User: The target is MIP18 family-like domain-containing protein: MTEERKIEQLGEKIVEVLKTIYDPEIPVDIYELGLVYDVFVNEDFDVKILMTLTSPNCPVAESLPMEVKEKVQSIDEVHETIVELTFDPPWNQDMMSEVAKLELGFL

The starting nanobody, numbered sequentially along its chain like the target, is: QLQLQESGPGLVKPSETLSLTCTVSGGSINNIVARWGWIRQPPGKGLEWIGHIDYSGRADYNPSLENRVTISVDTSKNQFSLKLSSVTAADTAVYYCARKNKNYTDPLAFDYRGQGTLVTVSS

Co-folded model of the target and the binder:
């Protein structure tokens, strides 16, 4: 299996893991909600995730990024996981996937 | 800081293939949640979405162009490209490469865009 194919397969696993992690206020996973801004995987299988929250004052500001880090790190192929939090740009409802918007009744 | 730069010939003859490359610097094209796209603006007209591609090579195209367009990615060079075949004068436009998050539903909602390059289709 080529290096690029291995990274592609790991990327799919990471997305599936992110879809298991839910926002405490909105009953949608963080991936479909649009809270995940960047996901990078290098050739050493180090993972970097840039994410946000629905507001800067969210009470889960420490716990949600930690859950992301722990669940992504639990993937067998992953060497290291770094999760960074940002509010630039601030999250808004237009960042949700079409599926999430339909499920929540915004379309 | 992420930057996108278009390159390629500014003049293409009718019926030939328009070929452009976008070089990504200050970040990696292997962003799993990103889409890398092409848009264009004909003189005096609005923006038109051409298509986009993700890191794994899965592309979506504007239905009006899909039979003439190919977008590809070269992760080893941190580049993606546009080929538009069988061009006519109607394909004269400023072409931009751009990045968007996978979740953005508006095909023209990009968070980063290149400076643009004019391509003229003329004999």

Expert: Every structure and outcome here comes from a computational prediction rather than a measurement.

User: I only have budget for variants that improve binding. Binder N103, in CDR3, hydrogen-bonds to the backbone of target Y31 and rests against S97. Does N103Y qualify?

Expert: It doesn't; predicted binding drops sharply. The nanobody has no reliable placement, possibly because a bulky ring cannot fit where the small amide meets the target backbone. The starting design remains the current lead.

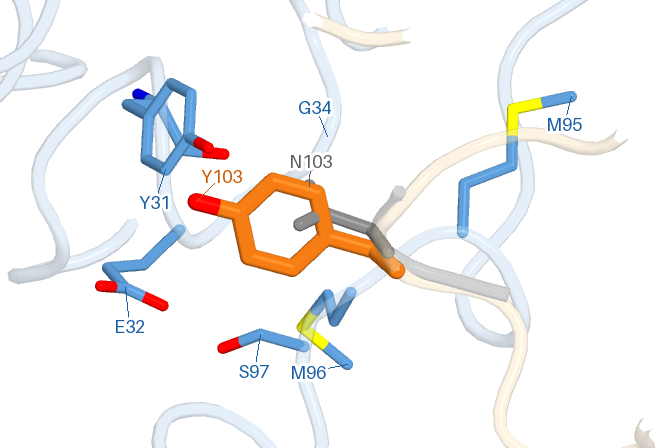
N103Y is overlaid on the earlier pose, with the old side chain gray, the new one orange, and target residues including Y31 and S97 blue. Dashes in these pictures mark polar contacts in a single prediction; the description keeps to bonds found in a majority of the models.

User: In CDR1, N31 hydrogen-bonds to target D38 and the V39 backbone, and touches F40. Does N31K strengthen or weaken the complex?

Expert: It greatly weakens the modelled complex and is dropped. No dependable pose emerges, but lysine may be too long for these close hydrogen bonds.

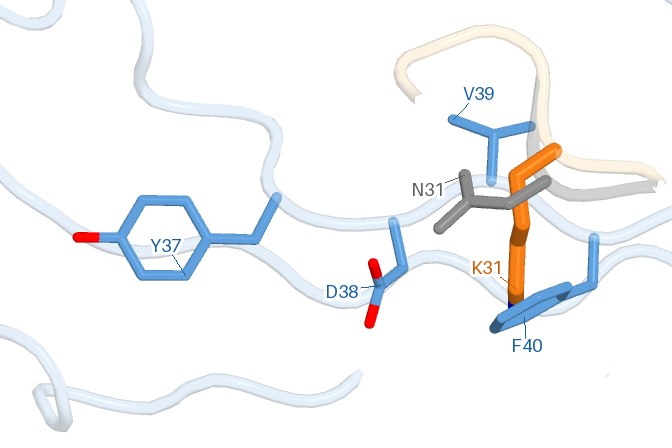
N31K is overlaid on the earlier pose beside target D38, V39 and F40.

User: Binder I32 touches target G11, V39 and V41 and shares a backbone hydrogen bond with V39. In CDR2, Y55 and S56 lie against target E8. Up, down or flat: how does I32V/Y55N/S56R affect binding?

Expert: Far down in the prediction, so the current lead stands. The pose is uncertain. Smaller side chains at 32 and 55 may give up packing, but no single edit can be blamed.

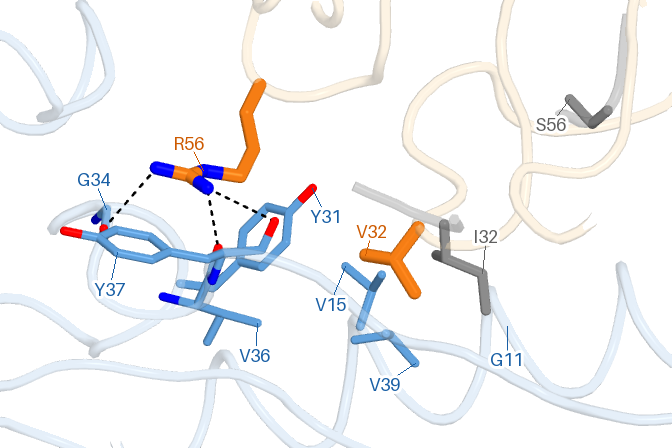
I32V and S56R are shown with target residues including G11, V15 and V39.

User: V33 in CDR1 contacts target D38 and V39, while binder Y55 contacts target E8. Rate V33I/Y55F: helps, hurts or neutral?

Expert: Neutral, as predicted, and neither edit is kept. I33 additionally reaches target Y31, V36 and Y37, and F55 adds target I7. The wider contact brings no evident benefit.

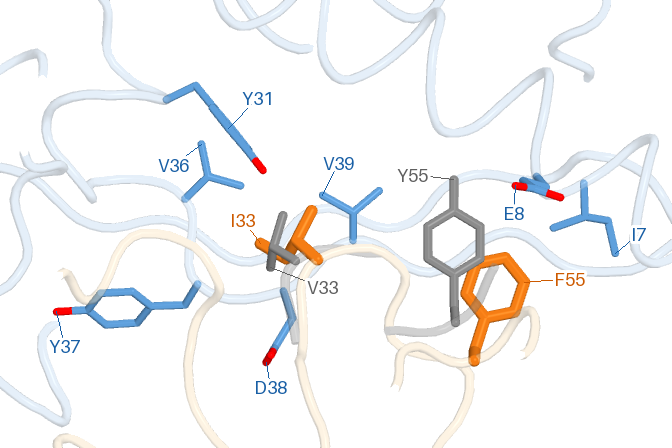
V33I/Y55F is shown with target I7, E8, Y31 and V36 through V39.

User: Binder N31 bonds to target D38 and V39, and binder N103 to target Y31, while R58 in CDR2 has no consistent partner. What would you anticipate from N31H/R58N/N103Q?

Expert: A steep decline in predicted binding, leaving the current lead in place. The model cannot place this variant with confidence. Enlarging two hydrogen-bonding residues may spoil their fit, though the three effects cannot be separated.

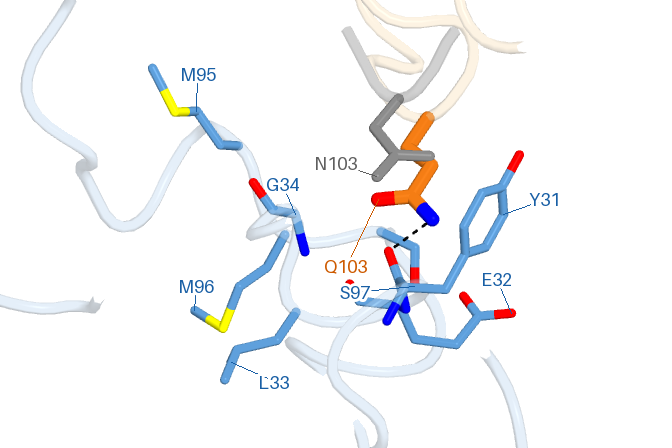
N103Q is shown near target Y31, E32, M95 and S97.

User: Binder S56 sits against target E8, and binder N103 against target Y31 and S97. How does predicted affinity change with S56H/N103V?

Expert: Predicted affinity falls a long way, and the pair is discarded. There is no trustworthy pose to inspect. Valine cannot form a side-chain hydrogen bond, which may matter at 103, but the histidine could also contribute.

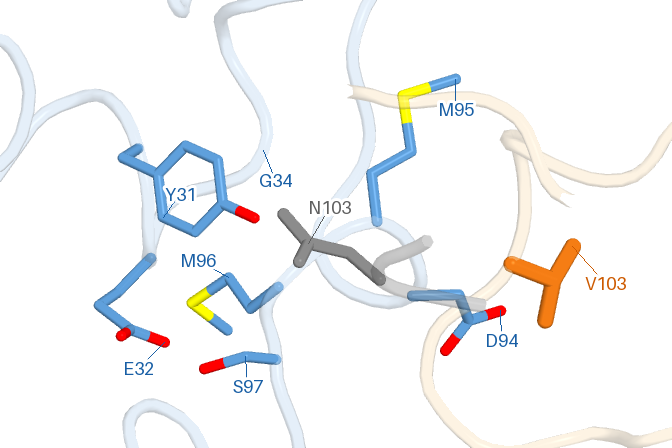
N103V is overlaid on the earlier pose near target Y31, G34 and S97.

User: Binder I32 nestles among target G11, V39 and V41, and Y104 in CDR3 touches target M95. Does I32Y/Y104V earn a place in my budget?

Expert: It doesn't; computed binding is much weaker, so the current lead stays. The binding geometry is unresolved. Crowding at 32 and lost packing at 104 are both plausible causes.

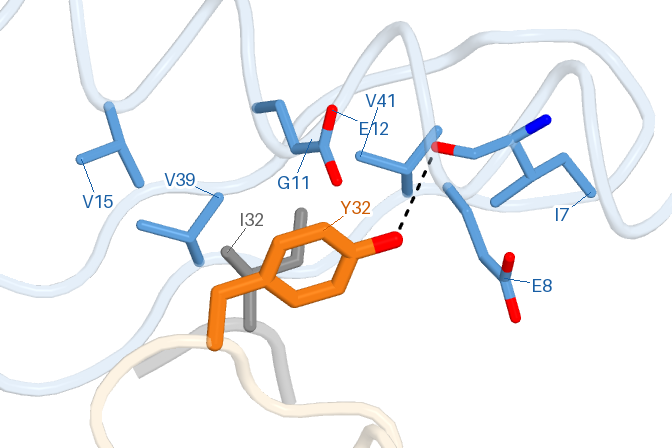
I32Y is shown among target G11, V15, V39 and V41.

User: S28 in CDR1 touches target F40, and binder N103 meets target Y31 and S97. Does S28F/N103K strengthen or weaken the complex?

Expert: It greatly strengthens the predicted complex and becomes the current lead. F28 lies against target F40. K103 bonds to target Y31 through its own backbone, hydrogen-bonds to the M95 backbone, and touches G34 and S97.

Elsewhere, binder Y104 gains a bond to the target D94 backbone, and binder Y55 and R58 reach target I7 and E8 respectively. Binder N101 loses its bond to target V36, and binder T105 its packing against target E98. Aromatic packing at 28 or the polar reach of lysine could explain the gain, but the edits arrive together.

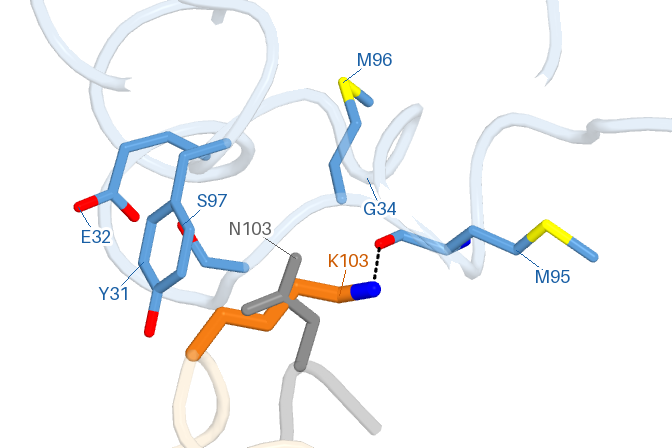
N103K is shown with target Y31, G34, M95 and S97.

User: Binder Y104 now bonds to the backbones of target D94 and M95 and lies along M95, S97 and E98. Is binding up, down or flat with Y104K?

Expert: Down by a wide margin in the prediction, so Y104 stays. No convincing pose forms, suggesting that this design depends on the tyrosine's contacts to seat CDR3.

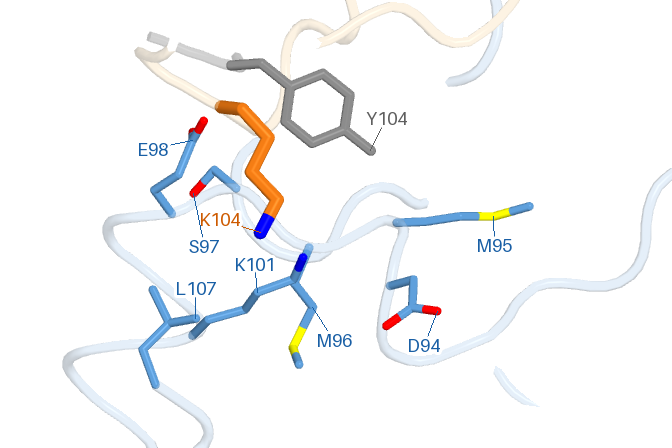
Y104K is overlaid on the earlier pose near target D94 through E98, K101 and L107.

User: Binder N31 still bonds to target D38 and the V39 backbone while touching F40. Does N31S help, hurt or make no difference?

Expert: It helps predicted binding, making S28F/N31S/N103K the current lead. S31 keeps the same contacts. Binder N30 now touches target F40, and binder R99 bonds to the target Y37 backbone, although binder Y55 leaves target I7 and binder R58 loses a salt bridge to target E12. The shorter side chain may let the loop settle more snugly against the target strand.

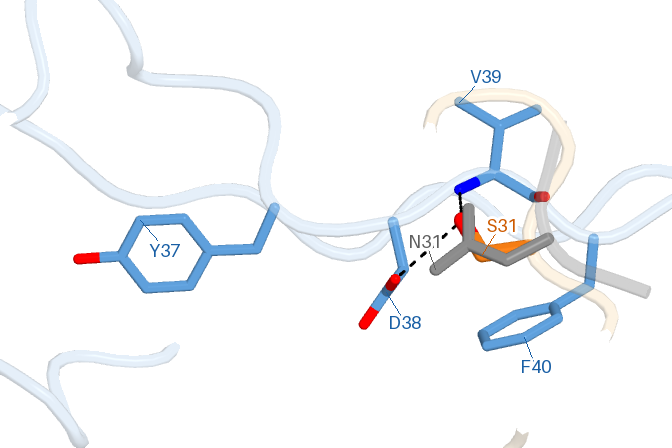
N31S is shown beside target Y37, D38, V39 and F40.

User: With S31 in place, binder Y104 bonds to the target D94 and M95 backbones and touches S97 and E98. What would you expect from Y104K here?

Expert: A decline in predicted binding, so it is not adopted. K104 keeps the bond to target D94 and touches M95, M96 and S97, but lacks the M95 bond and sits near the positive charge of target K101. Binder K103 also loses its backbone bond to target Y31 while gaining contact with E32. The missing bonds and charge repulsion may account for the loss.

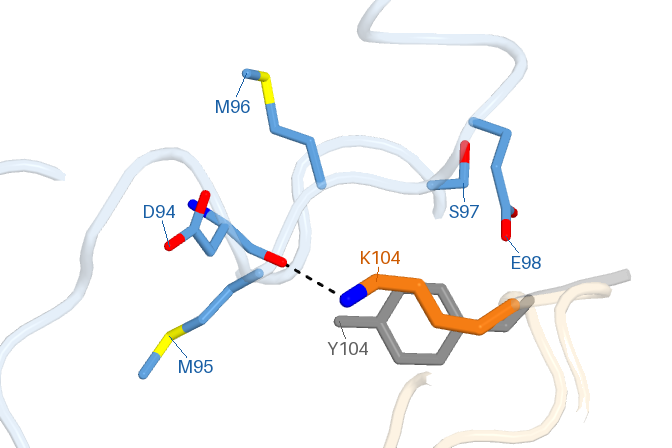
Y104K is shown with target D94 through E98.

User: Binder K103 hydrogen-bonds to target Y31 and M95 and touches G34 and S97. Describe the change in predicted affinity from K103L.

Expert: Predicted affinity falls steeply, and the current lead is unchanged. L103 touches target Y31 and S97 but makes neither hydrogen bond. Binder Y104 loses its bond to target D94 and its contact with S97, and binder T105 loses a backbone bond to target E98. A well-fitting polar side chain at 103 probably helps position the neighbouring loop residues.

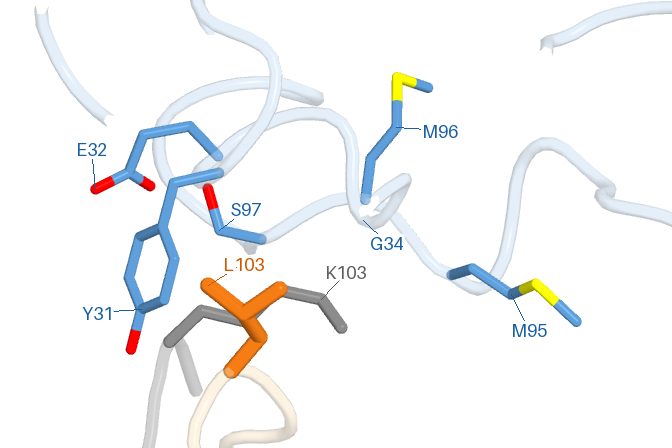
K103L is shown with target Y31, G34, M95 and S97.

User: Binder F28 rests on target F40, and binder Y104 contacts target D94, M95, S97 and E98. Does F28S/Y104K qualify for my budget?

Expert: It doesn't; predicted binding goes far down, and the current lead holds. S28 still touches target F40, but binder N30 no longer does. K104 bonds to target D94 and touches M95, M96 and S97, while binder K103 again trades its backbone bond to target Y31 for contact with E32. The drop exceeds that of Y104K alone, suggesting that the ring at 28 is useful in this setting.

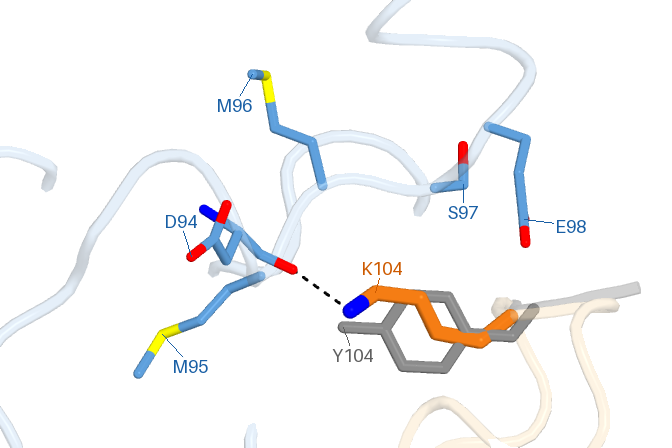
Y104K is shown beside target D94, M95, M96, S97 and E98.

User: Binder F28 touches target F40, binder K103 bonds to target Y31 and M95, and binder Y104 to target D94 and M95. Does F28S/K103N/Y104K strengthen or weaken the complex?

Expert: It strengthens the modelled complex and becomes the current lead. N103 bonds through its backbone to target Y31 and also hydrogen-bonds to the Y31, E32 and M95 backbones. K104 bonds to target D94 and touches M96, S28 stays against target F40, and binder N101 regains its bond to target V36.

Only K103N separates this from the previous variant, so asparagine is strongly favored over lysine in this background. Its compact amide may anchor the loop while avoiding adjacent positive charges at 103 and 104.

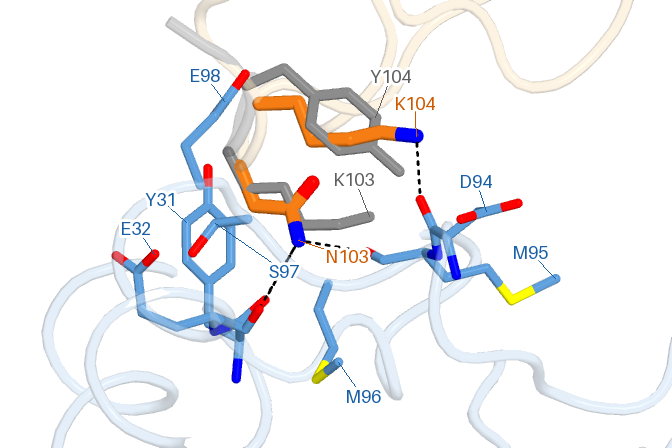
K103N and Y104K are shown with target Y31, E32 and D94 through E98.

User: Binder S31 bonds to target D38 and V39, and binder I32 touches target G11 and V39. D106 in CDR3 makes a backbone bond to target E98 despite their like charges. Up, down or flat for S31I/I32V/D106R?

Expert: Sharply down, by prediction, so none is kept. The nanobody finds no reliable position. Arginine might seem suited to target E98, but any benefit could be outweighed by losing the hydroxyl at 31 or packing at 32. The individual effects are unknown.

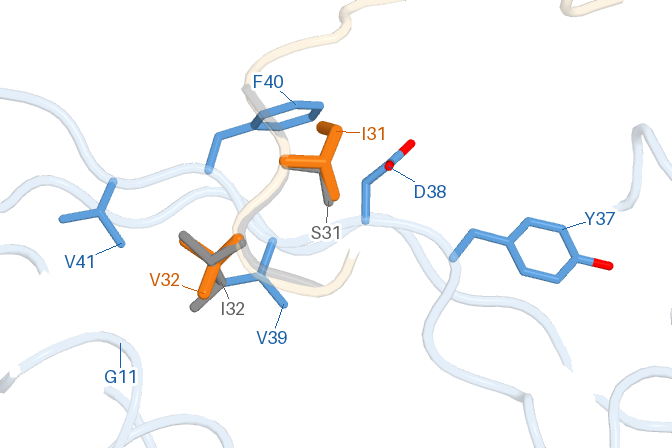
S31I and I32V are overlaid on the earlier pose near target G11 and Y37 through V41.

User: K102 in CDR3 only grazes target Y31, while binder N103 bonds to target Y31, E32 and M95. How do you rate K102G/N103Y?

Expert: It hurts predicted binding badly, and the current lead stands. The pose is too uncertain to read. Tyrosine probably disrupts the bonds at 103, consistent with N103Y alone, and glycine may also loosen the loop.

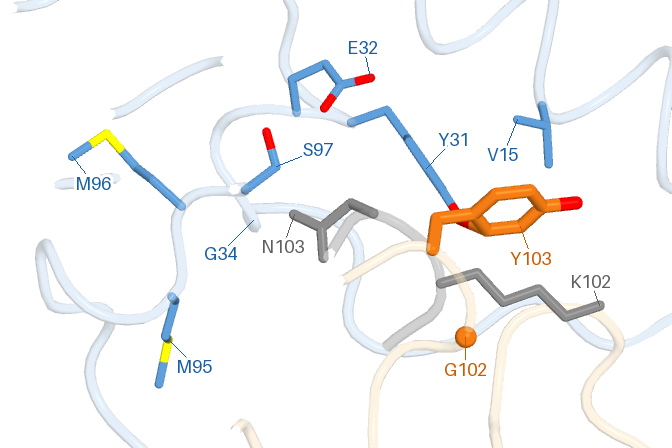
K102G/N103Y is shown with target residues including Y31, E32, M95 and S97.

User: Which design ranks highest, and what does this target want from a binder?

Expert: The best differs from the start by N31S/Y104K and is predicted to bind far better, with a confidently modelled interface: QLQLQESGPGLVKPSETLSLTCTVSGGSINSIVARWGWIRQPPGKGLEWIGHIDYSGRADYNPSLENRVTISVDTSKNQFSLKLSSVTAADTAVYYCARKNKNKTDPLAFDYRGQGTLVTVSS

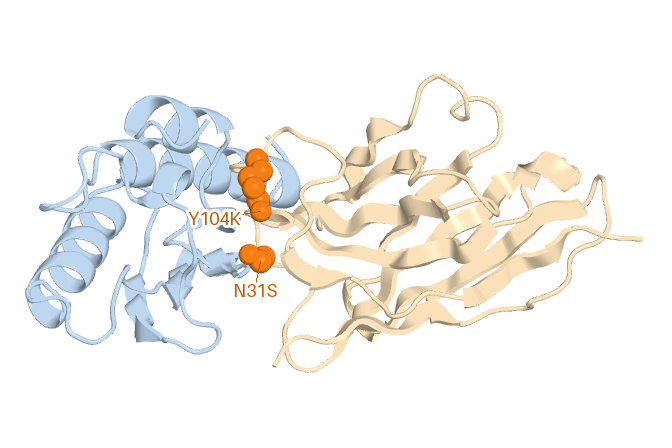
The whole complex is shown with the target pale blue, the binder pale orange, and the N31S and Y104K side chains as orange spheres.

The predictions favor two anchors, both rich in hydrogen bonds to the target backbone. Along the target's Y37 to F40 strand, they favor a small polar residue at binder 31, with serine ahead of asparagine. Binder I32 and V33 supply aliphatic packing there, and binder R99 forms a salt bridge with target D38. Nearby, binder R58 pairs with target E8. Phenylalanine at binder 28 can help but is not required.

At the target's Y31 and E32 and its D94 to E98 stretch, the predictions favor asparagine at binder 103. Lysine at 104 suits the design with S31 and N103, but lowers predicted binding whenever it sits beside K103, so these positions are best chosen together. The predictions also argue against lysine at 31, tyrosine or leucine at 103, and assuming that extra contacts alone make a better binder.